The target is a peptidase from Desulforhabdus amnigena.

Target sequence: MSTFWSRSIFATMQGTIWLYFTADVEHPVVELLESRLAGFFPCTVRLGEQIGLPKNAFVPSRGQYRASLVLQRLRELGPSGDFRLAIIGADLFEAGLNFVFGQADVLHRCAVISLKRLHMEYPGRPLTRGVFCHRVLTEAVHEIGHLAGLGHCPDPTCVMHFSNSLIDTDRKGPGFCKNCRSLFYKP

Starting minibinder: MIAEIERAIEKAQTEEMREALREIKAILEGEPTEEERERAFRRFQVISRLIEREAAGLYQHGGIEFNF

Co-folded model of the target and the binder:
Amino acid sequence: MSTFWSRSIFATMQGTIWLYFTADVEHPVVELLESRLAGFFPCTVRLGEQIGLPKNAFVPSRGQYRASLVLQRLRELGPSGDFRLAIIGADLFEAGLNFVFGQADVLHRCAVISLKRLHMEYPGRPLTRGVFCHRVLTEAVHEIGHLAGLGHCPDPTCVMHFSNSLIDTDRKGPGFCKNCRSLFYKP
Amino acid sequence: MIAEIERAIEKAQTEEMREALREIKAILEGEPTEEERERAFRRFQVISRLIEREAAGLYQHGGIEFNF
């Protein structure tokens, strides 16, 4: 009777988000995500064990890890009924794309984000601690939004808007637009 | 080919994908060189794969500019 997407989103978000970090991720990023992520979702946030990246996921000619292979390893960690988010320092790509900021697998409830490109600058946007933290939070919220059942949003100020570049990420920030937020809060 | 592109436009979740598909359609409906046609076709194949992944719950977030 209910619209399937409205009610599923609420039901899906009851649980735990497990955070997994590679060794090269600095402690302030761990603190940021552990403390701030629960403000966006009705979930408990917990730290999992430190992780390494699968050797076979690295492509030397690109200097990048293939996101799907990283996710394949991540879905073997932690409880399969909870969300699992890996945060890594290394760069990511996927077949057909030059790079990804992150990738989500809704079926297996796992996602990965890379900090590598979030450190970059472009004319008119110098890197500050605040800019970097805002980007990290934006990317994490984006991927978990997918795990919660949201697709991409056409509103360029919504966290669920597709970022083709870092400029897009900076334009939107970690907040949901009115439409996407309403999908979260409908019983 | 054109019908396939039109179906992909209907399935795309982002305006960026739809815009890319419309560009590909326009190139193929014009008089492209052989190189232009092949590039357009490869770009279409990549975007189609992304649309299929999204339908299966696999979302990518990043640069769509493709290596050929």

Every verdict on binding here rests on predicted structures, so structures and outcomes alike are computed, not measured.

## Round 1

Q: Do the binder substitutions glutamine 13 to glutamate, threonine 14 to valine, alanine 26 to arginine and glutamate 54 to methionine strengthen predicted binding over the starting design?

A: Yes, and this becomes the incumbent, the design we build on. Positions 13 and 14, in a loop, and 54, in helix 3, previously only grazed the target's His152. Now all rest against it, Glu13 adding a hydrogen bond and Val14 also meeting target Phe162. Arg26 makes no lasting contact. Better coverage of these rings probably helps, but no substitution can be credited alone.

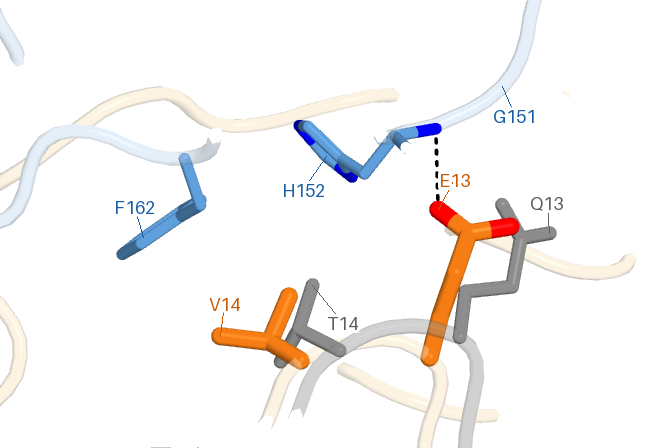
Glutamine 13 to glutamate and threonine 14 to valine, old side chains gray and new orange, with target Gly151, His152 and Phe162 in blue. These views use one predicted model apiece and draw its polar contacts as dashes; the description keeps to bonds found in a majority of the models.

## Round 2

Q: Is phenylalanine 41 to glutamate predicted to be affinity-enhancing, affinity-reducing or affinity-neutral?

A: Neutral in the model, so the incumbent stays. Neither side chain at this helix 3 position steadily touches the target.

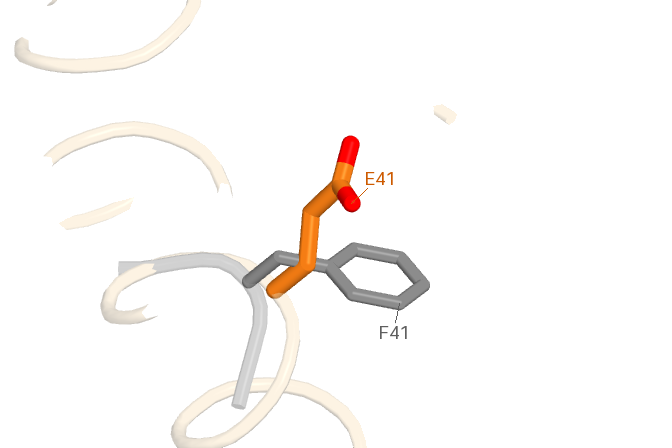
Phenylalanine 41 to glutamate, with no target residue close enough to draw.

## Round 3

Q: Is modelled complex formation favoured or disfavoured by glycine 62 to leucine?

A: Strongly disfavoured, and we keep glycine. In the binder's strand, Gly62 hydrogen-bonds backbone to backbone with target Ser163. With leucine, the binder cannot be placed reliably, suggesting there is no room for a bulky side chain.

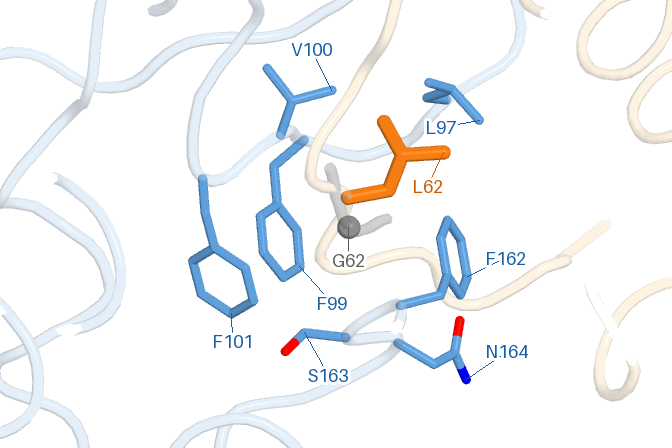
Glycine 62 to leucine, amid target Phe99, Phe101, Phe162 and Ser163.

## Round 4

Q: Do methionine 1 to alanine, methionine 54 to glutamate, isoleucine 64 to leucine and glutamate 65 to arginine bring stronger predicted binding?

A: No; it roughly matches the incumbent, which stays. Position 1 remains out of contact. In the binder's last loop, Leu64 preserves isoleucine's contacts with target Leu97, Phe162 and Asn164, while Arg65 meets target Asn98 more fully than glutamate did. Glu54 largely lets go of target His152, and binder Glu13 loses its hydrogen bond there. Gains and losses may cancel.

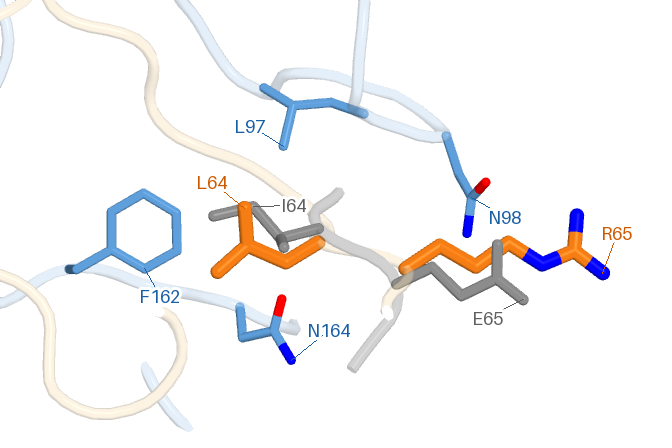
Isoleucine 64 to leucine and glutamate 65 to arginine, with target Leu97, Asn98, Phe162 and Asn164.

## Round 5

Q: How should we categorise glutamine 60 to histidine: enhancing, reducing or neutral for computed affinity?

A: Neutral, and it is not kept. The strand's Gln60 touches target Glu94, Leu97 and Val100 and hydrogen-bonds to Gln103. Histidine holds only Leu97 of these but reaches target Phe162, while binder Arg53 trades its hydrogen bond to target Ala95 for a salt bridge with Glu94. The exchange looks about even.

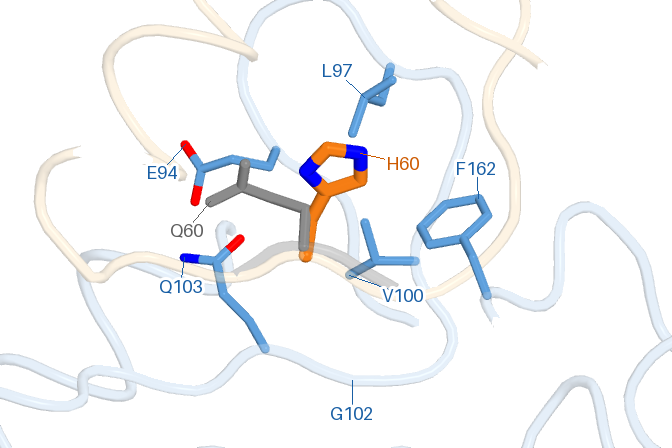
Glutamine 60 to histidine, with target Glu94, Leu97, Gln103 and Phe162.

## Round 6

Q: Do glutamate 13 to phenylalanine, arginine 53 to glutamine, glutamine 60 to lysine and glutamate 65 to methionine favour or disfavour the predicted complex?

A: They heavily disfavour it and are dropped. In the incumbent, Glu13, Arg53 and Gln60 hydrogen-bond to target His152, Ala95 and Gln103 respectively, and Glu65 brushes target Asn98. Disturbing those bonds may be costly, but no trustworthy complex emerges to show the cause.

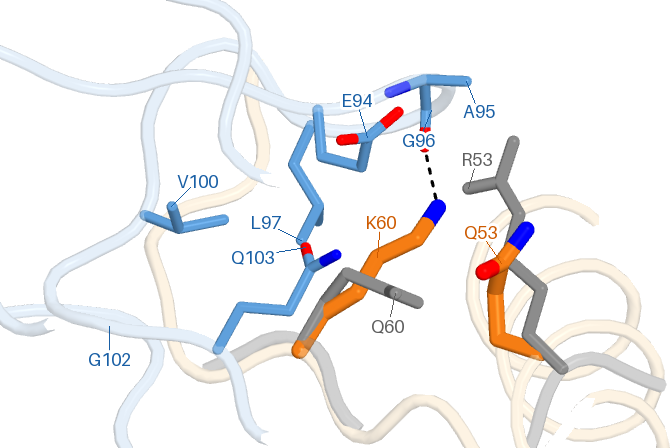
Glutamine 60 to lysine and arginine 53 to glutamine, with target Glu94, Ala95, Leu97 and Gln103.

## Round 7

Q: Should we expect stronger binding from valine 46 to tryptophan, leucine 58 to glutamine, tyrosine 59 to asparagine and phenylalanine 66 to threonine?

A: No, predicted binding weakens greatly, and the incumbent stands. Its Val46 sits by target Gly96, its Leu58 against target Gln103 and Asp105, and its Tyr59 across target Val106, His146, Gly151 and His152; its Phe66 has no steady partner. The variant's placement is uncertain, so losing the broad tyrosine ring is only a plausible culprit.

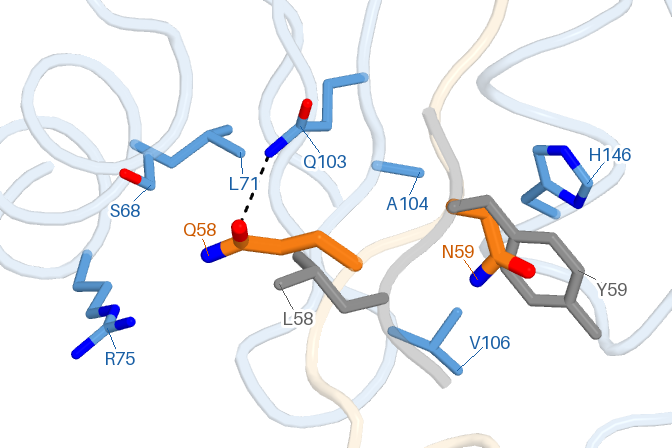
Tyrosine 59 to asparagine and leucine 58 to glutamine, with target Gln103, Ala104, Val106 and His146.

## Round 8

Q: Taken together, do arginine 53 to serine, glycine 57 to histidine, isoleucine 64 to valine and glutamate 65 to tyrosine enhance, reduce or preserve predicted affinity?

A: They reduce it sharply, and none is kept. Binder Gly57, just before the strand, bonds to the backbone of target Val106 and may need glycine's flexibility. Shortening binder Arg53 and Ile64 could also cost contact with target Ala95, Leu97 and Phe162. Lacking a dependable structure, we cannot choose among these explanations.

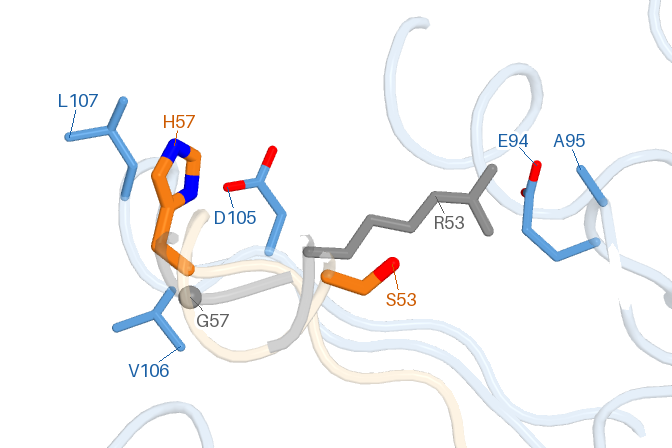
Glycine 57 to histidine and arginine 53 to serine, with target Glu94, Ala95, Asp105 and Val106.

## Round 9

Q: Is computed complex formation favoured or disfavoured by glutamine 60 to methionine?

A: Favoured, and Met60 joins the incumbent. It gives up the hydrogen bond to target Gln103 and contact with Val100, but still lies against Glu94, Leu97 and Gln103. Binder Arg53 gains a salt bridge to target Glu94. Histidine brought that bridge too, without benefit, so a flexible, nonpolar chain beside Leu97 probably contributes.

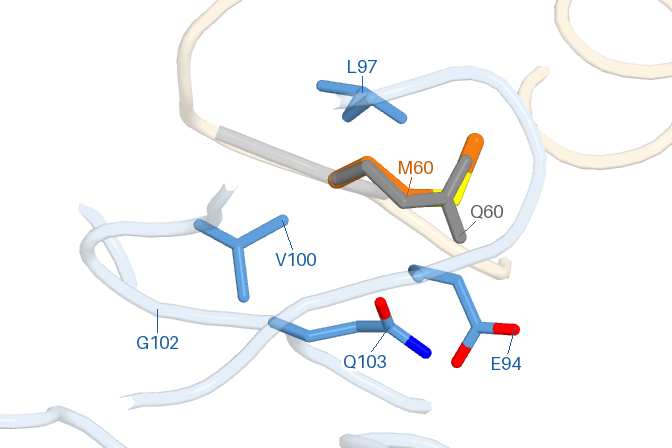
Glutamine 60 to methionine, with target Glu94, Leu97, Val100 and Gln103.

## Round 10

Q: Does glycine 63 to glutamine bring stronger predicted binding than the incumbent's?

A: Yes, and we carry it forward. This loop residue retains its backbone bonds to target Asn98 and Phe99. Its new side chain touches both, reaches target Asn164 and hydrogen-bonds to Asn98. An amide seems well suited to this asparagine-lined edge.

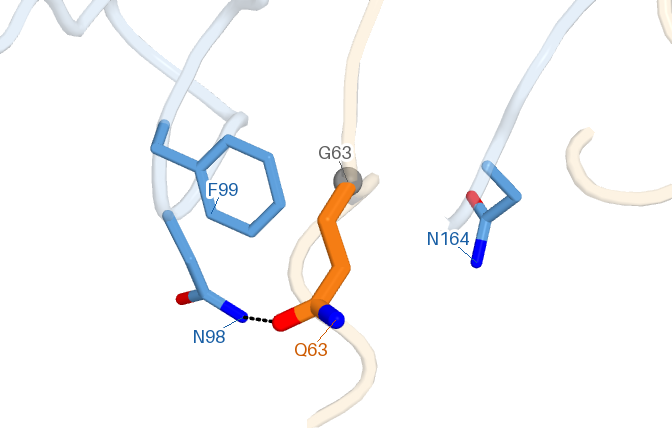
Glycine 63 to glutamine, with target Asn98, Phe99 and Asn164.

## Round 11

Q: Is valine 46 to methionine enhancing, reducing or neutral for modelled affinity?

A: Neutral, so valine stays. From helix 3, methionine settles against target Gly96, which valine now only skims, and binder Arg53 and Met54 gain contacts with target Ala95 and Phe162 respectively. The contacts do not explain why no benefit follows.

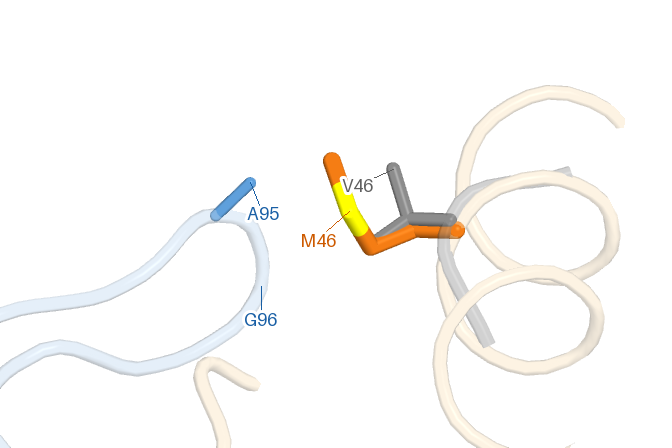
Valine 46 to methionine, with target Ala95 and Gly96.

## Round 12

Q: Is the predicted complex favoured or disfavoured by valine 14 to glutamate, glutamate 16 to aspartate, leucine 58 to proline and isoleucine 64 to glutamate?

A: Strongly disfavoured; no credible bound arrangement appears, and the incumbent remains. Its Val14 and Ile64 touch target Phe162, where charges would probably fit poorly. Proline could distort the strand beside target Asp105, and position 16 stays acidic where it neared target Asp168. Any of these might contribute.

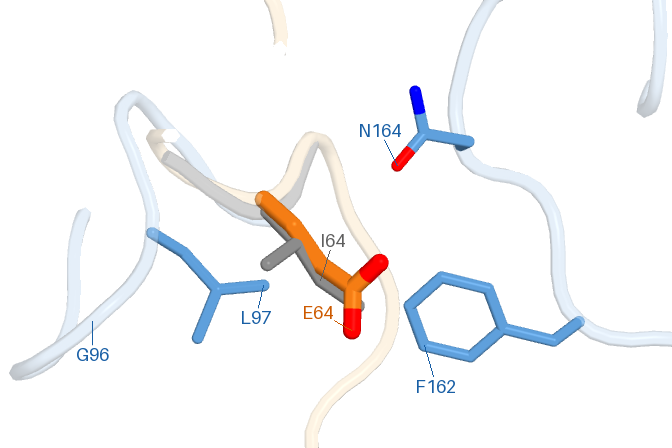
Isoleucine 64 to glutamate, with target Gly96, Leu97, Phe162 and Asn164.

## Round 13

Q: Does leucine 50 to lysine strengthen computed binding?

A: No, it weakens greatly, and leucine stays. From helix 3, Leu50 covers target Gly96 and Leu97. Lysine instead forms a salt bridge with target Glu94 and a hydrogen bond to the backbone of Ala95. These polar links apparently cannot replace the nonpolar cover.

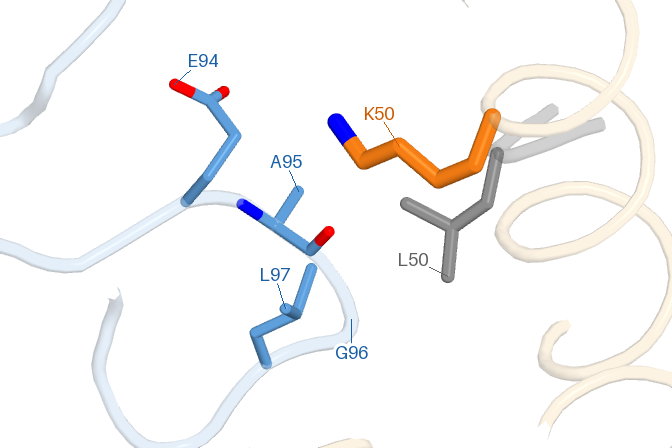
Leucine 50 to lysine, with target Glu94, Ala95, Gly96 and Leu97.

## Round 14

Q: Which predicted category fits glutamine 63 to serine: affinity-enhancing, affinity-reducing or affinity-neutral?

A: Neutral, and we retain glutamine. Serine covers less surface but preserves the backbone bonds, the hydrogen bond to target Asn98 and contact with Phe99. Glutamine's extra reach seems dispensable.

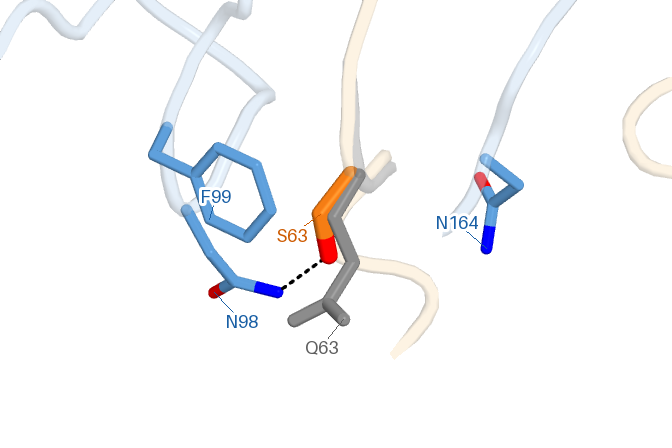
Glutamine 63 to serine, with target Asn98, Phe99 and Asn164.

## Round 15

Q: Do leucine 50 to methionine, glycine 57 to serine, methionine 60 to serine and glutamine 63 to aspartate favour or disfavour the modelled complex?

A: They disfavour it severely and are discarded. Binder Ser57 and Asp63 keep their backbone bonds, and Ser60 and Asp63 add hydrogen bonds to target Gln103 and Asn164 respectively. Yet positions 50 and 60 both leave target Leu97, and binder Met54 and Tyr59 leave target His152. Lost packing is a likely cause, though no substitution is isolated.

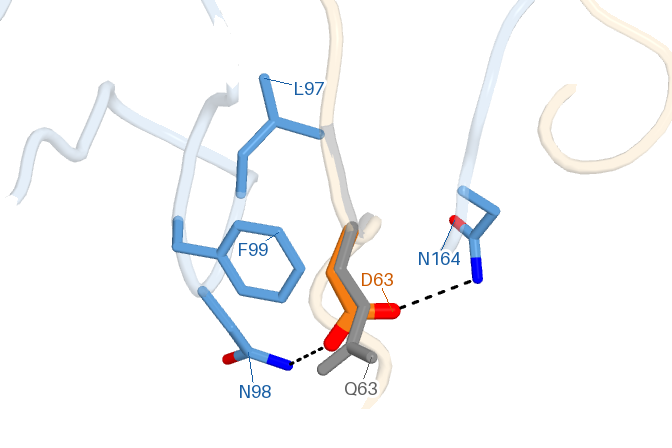
Glutamine 63 to aspartate, with target Leu97, Asn98, Phe99 and Asn164.

## Round 16

Q: Does arginine 53 to isoleucine bring stronger predicted binding?

A: No, it weakens, so arginine stays. Arg53 reaches from helix 3 to form a salt bridge with target Glu94, whereas the shorter, uncharged isoleucine finds no stable partner. A new contact between binder Leu58 and target Gln103 apparently fails to compensate.

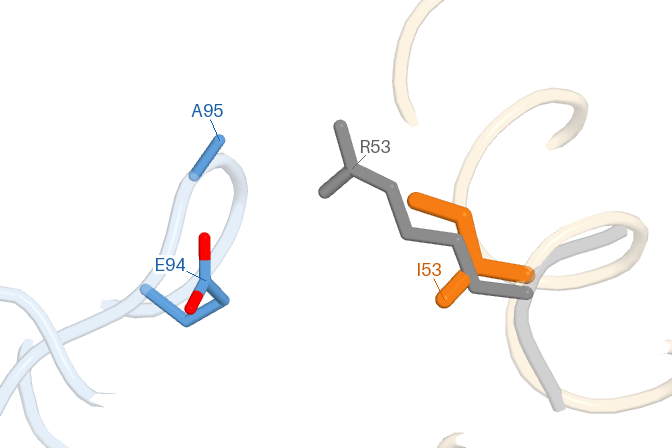
Arginine 53 to isoleucine, with target Glu94 and Ala95.

## What the target wants

The best design combines the substitutions of rounds 1, 9 and 10. It is predicted to bind far better than the start, with a confidently modelled interface.

Final sequence: MIAEIERAIEKAEVEEMREALREIKRILEGEPTEEERERAFRRFQVISRLIERMAAGLYMHGQIEFNF

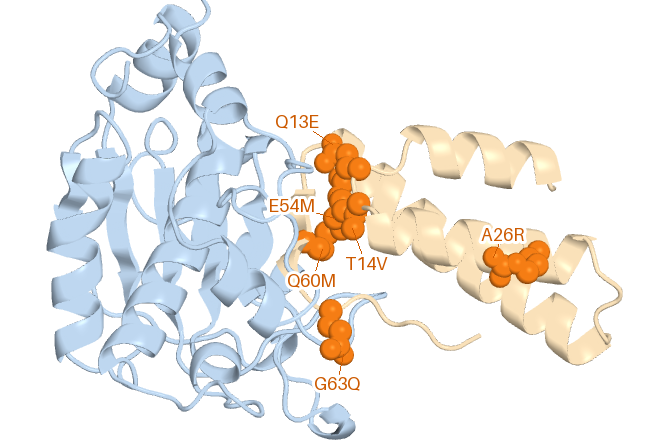
The final complex, target pale blue and binder pale orange, with side chains that differ from the start as orange spheres.

The predictions favour a binder whose residues 57 to 65 run along the target through backbone hydrogen bonds. Within this stretch, keep glycine at 62. Gly57, the aromatic Tyr59 and the nonpolar Leu58 also look worth preserving, though they change only alongside other residues. Binder His61, never varied, hydrogen-bonds to target Glu139, Ser163 and Lys172 and appears to be a central anchor.

Around target Leu97, the models prefer nonpolar side chains: leucine at 50, methionine at 60, and isoleucine or perhaps leucine at 64. They also favour arginine at 53 for target Glu94, glutamine or serine at 63 for target Asn98, and, as a group, Glu13, Val14 and Met54 near target His152 and Phe162. The changes tried singly at 41 and 46 matter little.

To stay with what the predictions favour, avoid bulk at 62, lysine at 50 and loss of the salt bridge at 53, and be wary of trading nonpolar contact with target Leu97 for extra hydrogen bonds.